Interviewer: The target is an acetyltransferase (GNAT) family protein from Palleronia salina, with this sequence: MTDSLSTISEPSDDQLPLVVEMAFAMRAERGEPAPALTAGALRDRLHGDDAPRLFCAVINPGSTGYVLFQDTFDPASFLPGTHLCDIYVRPEARRHGLGQRLLQHVIDHARARRRNFVWWATASDNGPMLALTEAMGGRHGEIRSCAIVL

The starting minibinder is: SREAEDYINRAVREFERALRDYARRHRDDPDAIYDYIKREYARLHRRIYRYLQRNGDESDYKFAYRRTGQASQLAQYYKSIASELKRELRRRS

Predicted complex (target, then binder):
């Protein structure tokens, strides 16, 4: 294990600015707008009870990656699940299995909370994420994402 | 705040202008355009984040979200043009 000293845990409040920084970096890499996420707002959602319940974990030491994930529900199966919102590893820490460890953390968290699935969307050209999905026994398909901003 | 919105607008407008100029000058080099967008969009995000961390409140973060959304649309437009050009150059070679 090339990174056996790394751990994944809930962020301390002191780490939340680093999560926000990584969220900006992740979205820049994906060509997305800068997120409207602040450390204060993130802290409030992580410590509060607002639905959907939001969770966060970071890689230690060094805050080299993070996940954000939340409760969801699938009406078709009528089962509760987990929606993986953000998964990111800093470029200099990549290719050491940390992305797989982050996703495994989300899966373990979901199982402990009696969730029945973990789902996420990714760009069709996101080869690394698609490969990770397959490596961990998941499946993927193409859909068109649609939204109306209110 | 008005100061934060002005800063964000200037930063994004500088990015947008520079992108248009770069794409025009390098219209025959789609890989250069892709690399430019990747580098400079990341720089824009870092610049905005550093400013907001020191100077911005929640409403300023929301403003940045909306304003960089416009920049994202412009960047995507030039990515699609570069992708089309790259396919055309392959057919000719």
């Amino acid at each position: 294990m090339t990174d056996s000293l790394s751990t994944i845990s809930e962020p301390s409040d002191d780490q939340l600015p680093l999560v926000v920084e990584m969220a900006f970096a992740m979205r820049a890499e994906r060509g997305e707008p800068a997120p409207a996420l602040t450390a204060g707002a993130l802290r409030d959602r992580l410590h509060g009870d607002d639905a959907p319940r939001l969770f966060c974990a970071v890689i230690n030491p060094g805050s080299t990656g993070y996940v954000l994930f939340q409760d969801t529900f699938d009406p078709a199966s009528f089962l509760p699940g987990t929606h993986l919102c953000d998964i990111y590893v800093r470029p200099e820490a990549r290719r050491h299995g940390l992305g797989q460890r982050l996703l495994q953390h989300v899966i373990d968290h979901a199982r402990a909370r009696r969730r029945n699935f973990v789902w996420w969307a990714t760009a069709s050209d996101n080869g690394p994420m698609l490969a990770l999905t397959e490596a961990m026994g998941g499946r993927h398909g193409e859909i068109r994402s649609c939204a109306i901003v209110l | 705040s008005r100061e934060a919105e002005d800063y964000i607008n200037r930063a994004v407008r500088e990015f947008e202008r520079a992108l248009r100029d770069y794409a025009r000058r390098h219209r025959d080099d789609p890989d250069a355009i892709y690399d430019y967008i990747k580098r400079e969009y990341a720089r824009l995000h870092r610049r905005i984040y550093r400013y907001l961390q020191r100077n911005g409140d929640e409403s300023d973060y929301k403003f940045a979200y909306r304003r960089t959304g416009q920049a994202s649309q412009l960047a995507q437009y030039y990515k699609s043009i570069a992708s089309e050009l790259k396919r055309e150059l392959r057919r000719r070679s």

Designer: All the structures and binding outcomes here are computer predictions, not measurements.

Interviewer: The first candidate is Thr68Asp, in the binder's third helix. The threonine rests against target Ala34 and hydrogen-bonds to its backbone. What happens?

Designer: It ranks far lower than the starting design, and the calculation can no longer place the binder reliably. Aspartate probably brings a charge into a close contact where shedding water is costly.

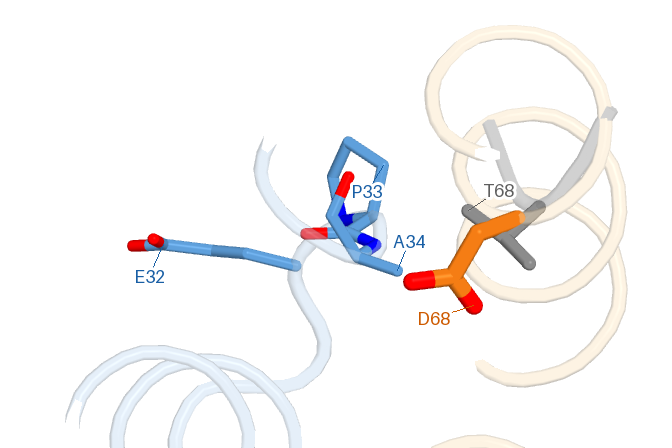
Thr68Asp overlaid on the earlier pose, with the old side chain gray, the new one orange, and target Glu32, Pro33 and Ala34 blue. Throughout, dashed lines are the polar contacts of just the one model drawn; only those that persist from model to model count as bonds in the text.

Interviewer: On the same helix, Tyr65 lies against target Pro33 and Ala36. How does Tyr65Pro fare?

Designer: The calculation strongly disfavors it, and again no dependable binding arrangement emerges. Proline lacks the backbone hydrogen that holds a helix together, so it may distort this part of the binder.

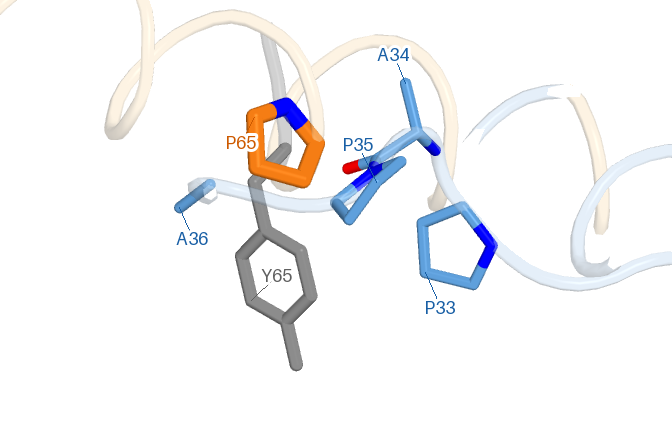
Tyr65Pro overlaid on the earlier pose, beside target Pro33, Ala34, Pro35 and Ala36.

Interviewer: In the binder's second helix, Tyr49 touches target Val20, Glu21 and Phe24 and hydrogen-bonds to the backbone of Pro17. What about Tyr49Lys?

Designer: It is predicted to bind far worse, with a position too uncertain to read contacts from. Lysine might seem a partner for target Glu21, but a flexible, charged chain probably cannot replace a ring that covers a largely hydrophobic patch and holds a hydroxyl in place.

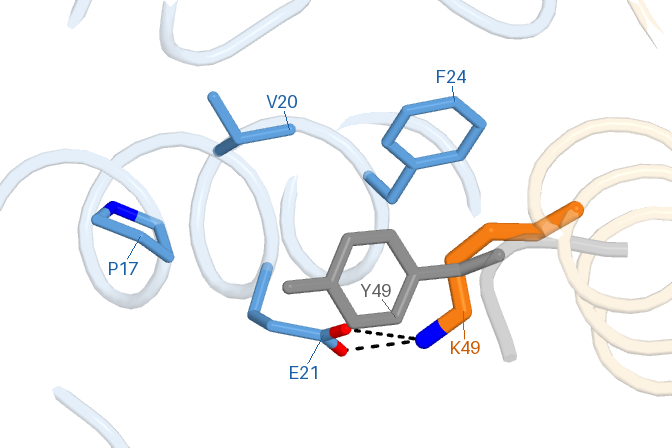
Tyr49Lys with target Pro17, Val20, Glu21 and Phe24.

Interviewer: Binder Leu52 only grazes target Phe24. What does Leu52Phe do?

Designer: That candidate ranks lower. The new ring finds no consistent contact with the target, and binder Tyr65 loses its contact with target Ala36. The extra bulk may shift how the helices sit.

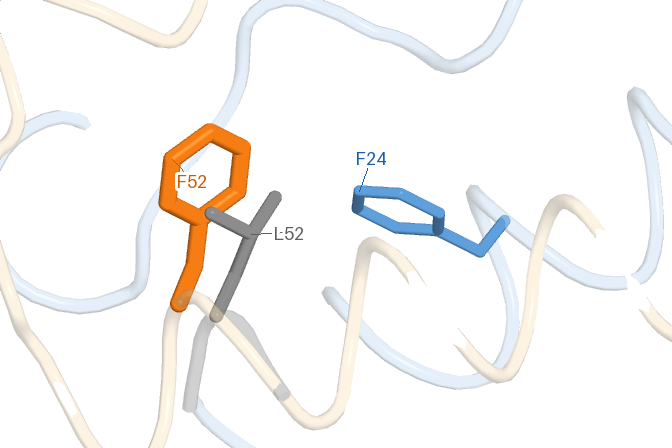
Leu52Phe beside target Phe24.

Interviewer: Back on the third helix, Tyr61 reaches target Phe24, Ala36, Leu37 and Thr38. How does Tyr61Met compare?

Designer: It is disfavored, so the starting design is still the current lead. Methionine keeps target Ala36, Leu37 and Thr38 and adds Ala41, but loses Phe24. It may give up the benefit of an aromatic contact while still taking up considerable room.

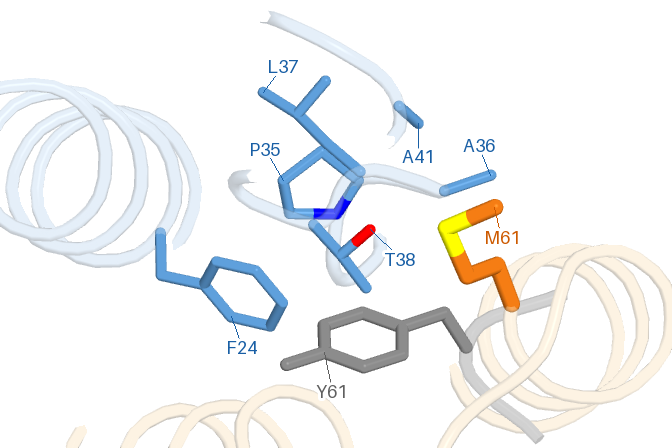
Tyr61Met among target Phe24, Pro35, Ala36, Leu37, Thr38 and Ala41.

Interviewer: And Tyr61Ala, replacing that same tyrosine between target Phe24 and the loop?

Designer: It ranks far higher and becomes the current lead. Alanine touches only target Ala36, but binder Ser72 now meets target Pro33, and binder Glu58 reaches target Ala41, despite coming near the like charge of Asp44. My inference is that a small residue lets the whole helix settle against the target. Methionine would offer neither that clearance nor tyrosine's aromatic contact.

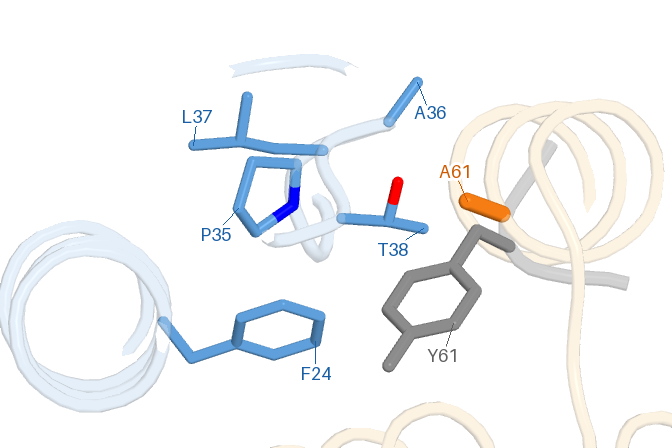
Tyr61Ala among target Phe24, Pro35, Ala36, Leu37 and Thr38.

Interviewer: With Ala61 carried forward, what comes of Ile48Leu? That second-helix isoleucine just brushes target Phe24.

Designer: The ranking is essentially unchanged, and Ile48 stays. Leucine brushes Phe24 just as lightly, while binder Leu52 now rests against that ring. The two similar hydrophobic side chains seem to serve equally well.

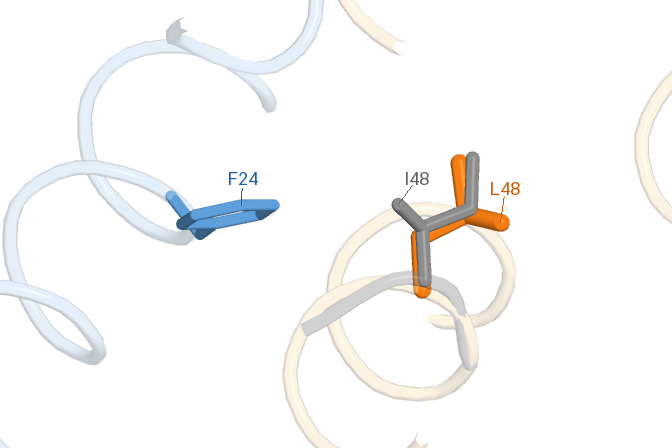
Ile48Leu beside target Phe24.

Interviewer: In the current lead, Leu52 still has only a glancing contact with target Phe24. What about Leu52Lys?

Designer: Predicted binding is far worse. The lysine lies against Phe24 and hydrogen-bonds to the backbone of target Pro35, while binder Ser72 loses target Pro33. Partly burying a charge may cost more than the new contacts return. Both lysine and phenylalanine here disturb a contact on the third helix, which suggests that leucine helps the overall fit.

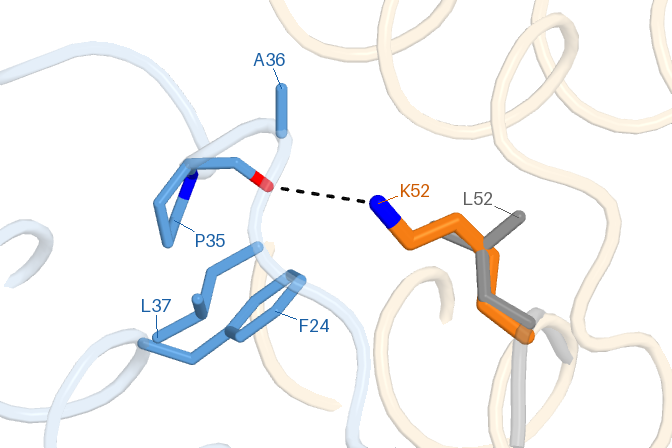
Leu52Lys with target Phe24, Pro35, Ala36 and Leu37.

Interviewer: Binder Tyr41, in the second helix, sits on target Ala28, Gly31 and Glu32, with a hydrogen bond to the Glu32 backbone. How does Tyr41Phe do?

Designer: The calculation favors it, and it joins Ala61 in the current lead. The ring keeps all three neighbors, although the hydrogen bond goes, as does the contact between binder Ser72 and target Pro33. Perhaps the hydroxyl's bond does not repay the cost of removing it from water.

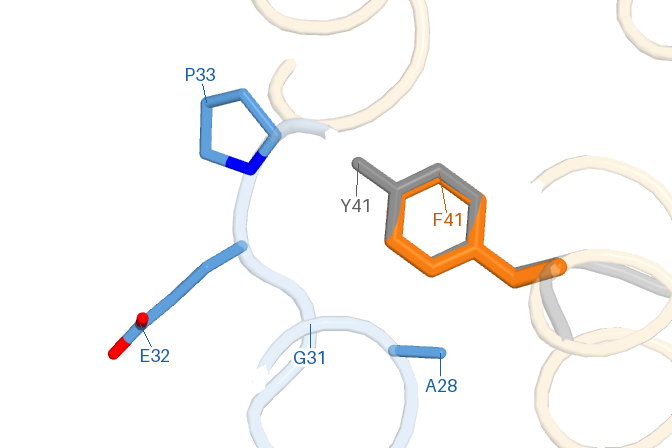
Tyr41Phe with target Ala28, Gly31, Glu32 and Pro33.

Interviewer: Ala75, farther along the binder's third helix, has no consistent contact with the target. What happens with Ala75Phe?

Designer: This ranks higher, so the current lead takes on Phe75. The ring lies on target Gly31, whose lack of a side chain leaves the backbone accessible. Binder Ser72 gains contacts with target Glu32 and Pro33, and binder Gln76 hydrogen-bonds to the backbone of target Arg30, though binder His45 loses target Pro33. The likely benefit is broader coverage of the start of the loop.

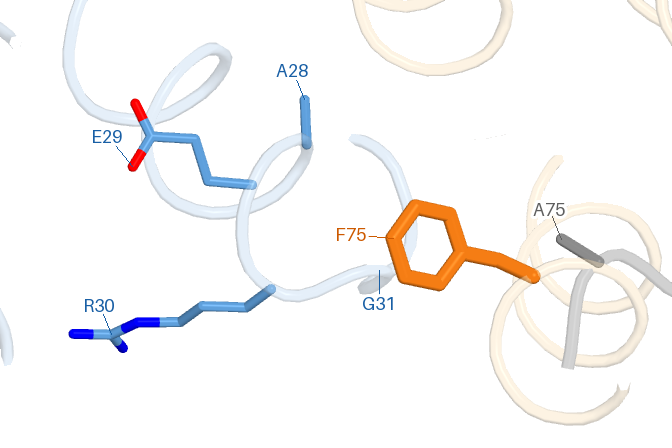
Ala75Phe with target Ala28, Glu29, Arg30 and Gly31.

Interviewer: On the same helix, Lys62 leans on target Ala36. What does Lys62His change?

Designer: It ranks about level with the current lead and is not kept. Histidine touches the same alanine, so the contact apparently does not need lysine's length or full charge.

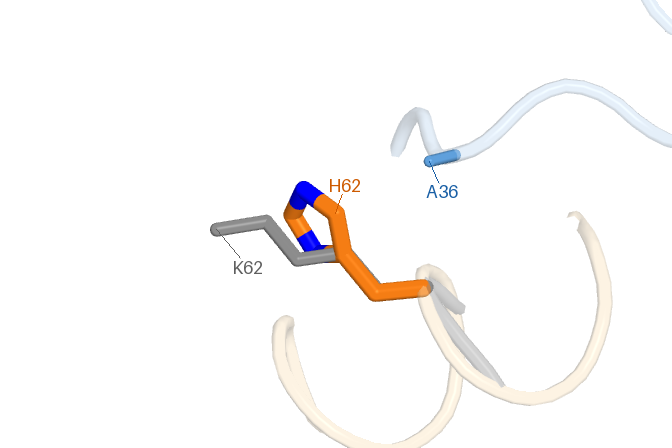
Lys62His beside target Ala36.

Interviewer: Binder Ala61 also touches only target Ala36. How does Ala61Met fare with Phe41 and Phe75 in place?

Designer: It is strongly disfavored. Methionine reaches target Ala36, Leu37 and Thr38, but binder Glu58 leaves target Ala41 and Asp44, and binder Tyr65 loses target Pro35. This fits the idea that a long side chain here props the helix away, gaining contacts at its neighbors' expense.

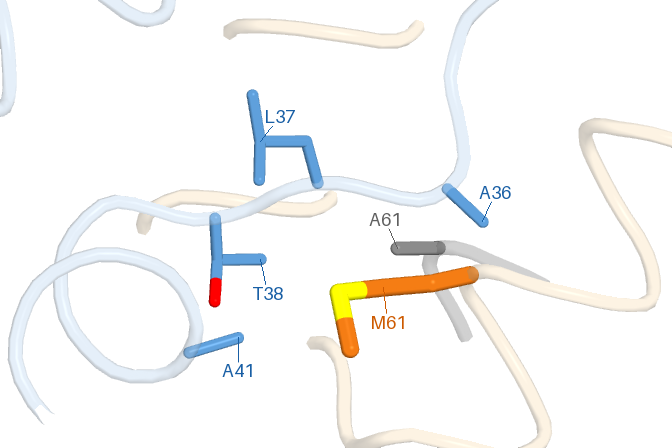
Ala61Met with target Ala36, Leu37, Thr38 and Ala41.

Interviewer: Binder Glu58 rests on target Ala41, close to the negative charge of Asp44. What about Glu58Asp?

Designer: The calculation has no real preference, so Glu58 remains. Aspartate gives up both neighbors and hydrogen-bonds to target Thr38 instead. The new bond and reduced repulsion may roughly balance the lost packing.

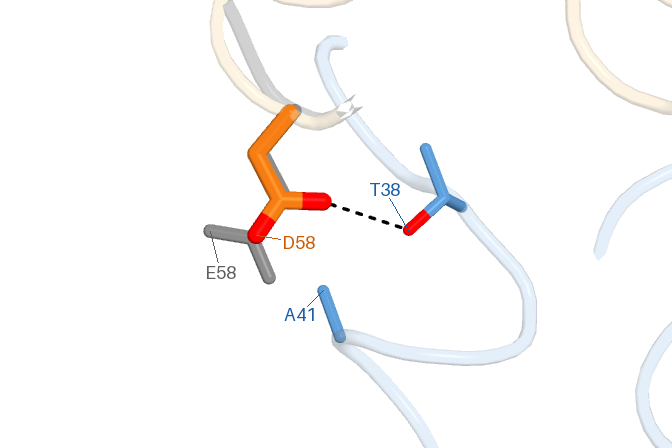
Glu58Asp with target Thr38 and Ala41.

Interviewer: Binder Tyr65 now lies across target Pro33, Pro35 and Ala36. How does Tyr65Thr compare?

Designer: It is predicted to bind about as well, and the tyrosine stays. Threonine hydrogen-bonds to the backbone of target Ala34 and Ala36, which may make up for the missing ring. Although the surrounding design differs, this suggests that proline's trouble here comes from its effect on the helix.

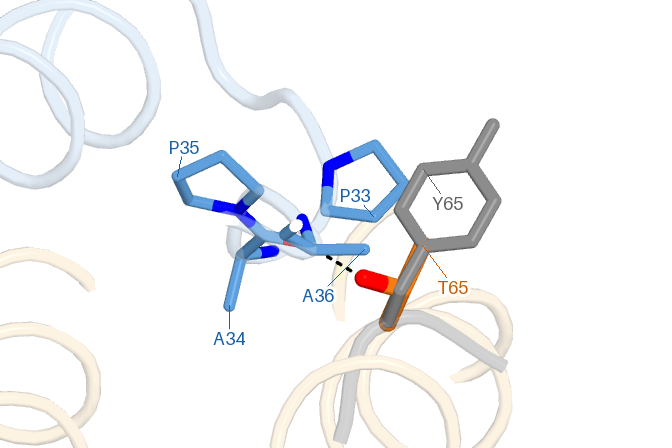
Tyr65Thr along target Pro33, Ala34, Pro35 and Ala36.

Interviewer: Gln53, on the binder's second helix, scarcely reaches target Pro17. What does Gln53Met do?

Designer: The ranking hardly moves, and the edit is not carried forward. Methionine makes fuller contact with Pro17, but that spot may be too peripheral to matter much.

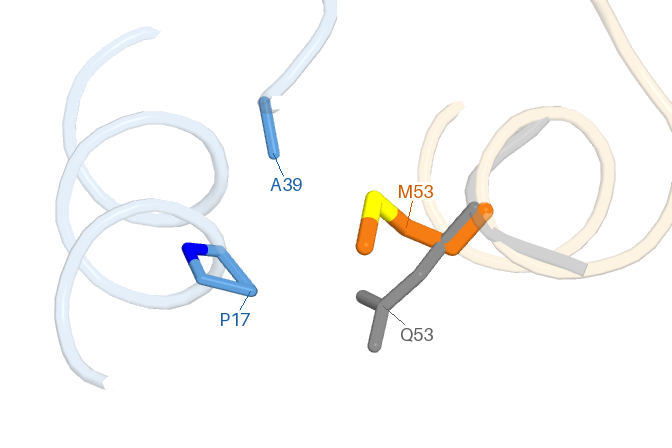
Gln53Met with target Pro17 and Ala39.

Interviewer: Returning to binder Lys62 and its contact with target Ala36, what about Lys62Trp?

Designer: It is neither favored nor disfavored, so lysine stays. Tryptophan still touches only Ala36, and presumably most of its large ring goes unused.

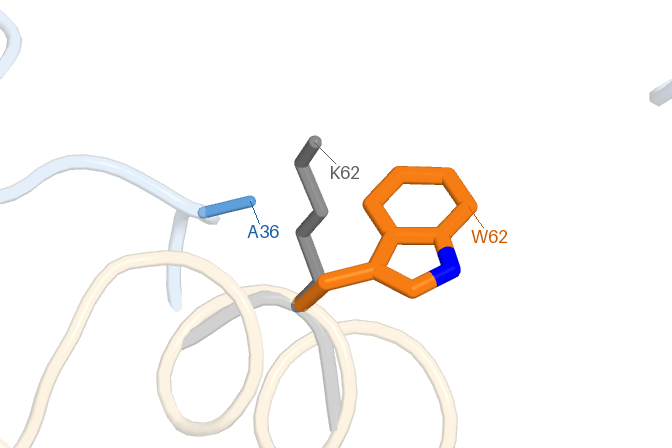
Lys62Trp beside target Ala36.

Interviewer: And Lys62Gln, at that same contact with target Ala36?

Designer: It ranks about the same, leaving the current lead in place. Glutamine also rests on Ala36. Such different side chains behaving alike suggests that this contact asks for little specific chemistry.

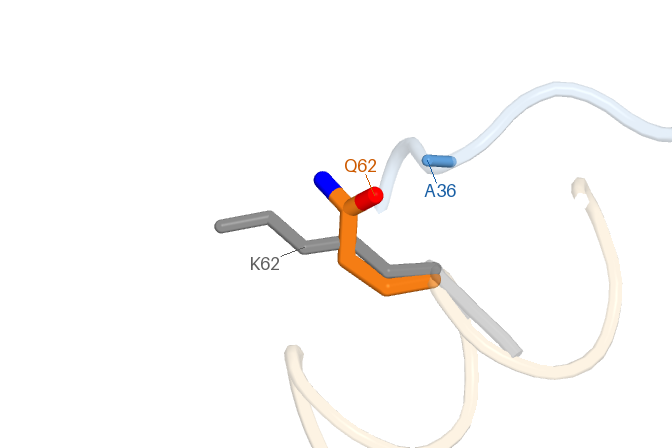
Lys62Gln beside target Ala36.

Interviewer: Which design ranks highest overall?

Designer: The one carrying Tyr61Ala, Tyr41Phe and Ala75Phe, which is predicted to bind far better than the start, with a confidently modelled interface. Its sequence is: SREAEDYINRAVREFERALRDYARRHRDDPDAIYDYIKREFARLHRRIYRYLQRNGDESDAKFAYRRTGQASQLFQYYKSIASELKRELRRRS

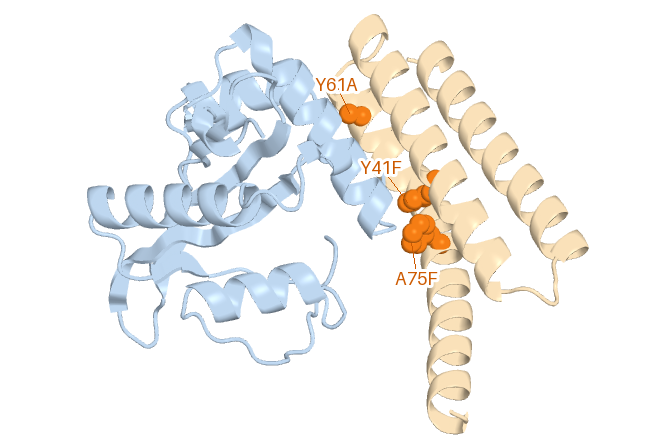
The whole final complex, with the target pale blue, the binder pale orange, and the side chains from Tyr41Phe, Tyr61Ala and Ala75Phe as orange spheres.

Interviewer: What does this target want from a binder?

Designer: The predictions favor two helices that together cover the target's helical face around Phe24 and its loop from Gly31 to Thr38. On the binder's second helix, they favor rings: Tyr49 over target Val20, Glu21 and Phe24, and phenylalanine rather than tyrosine at position 41. Between them, His45 touches target Phe24 and hydrogen-bonds to the loop backbone, though no edit tests it. Position 48 accepts isoleucine or leucine.

On the third helix, they favor a close fit along the loop, with a small alanine at 61, a neutral threonine at 68 bonding to the backbone of target Ala34, and phenylalanine at 75 over target Gly31. Position 65 can either pack with tyrosine or hydrogen-bond with threonine. Binder Ser72 and Gln76 add bonds to the target backbone, and binder Lys79 forms a salt bridge with target Asp125, all likewise untested. Positions 53, 58 and 62 tolerate the replacements tried.

The predictions disfavor methionine or tyrosine at 61, proline at 65, aspartate at 68, lysine at 49, and either lysine or phenylalanine in place of Leu52. Across these candidates, they appear to reward how well the helices sit as a whole more than how much any single side chain touches.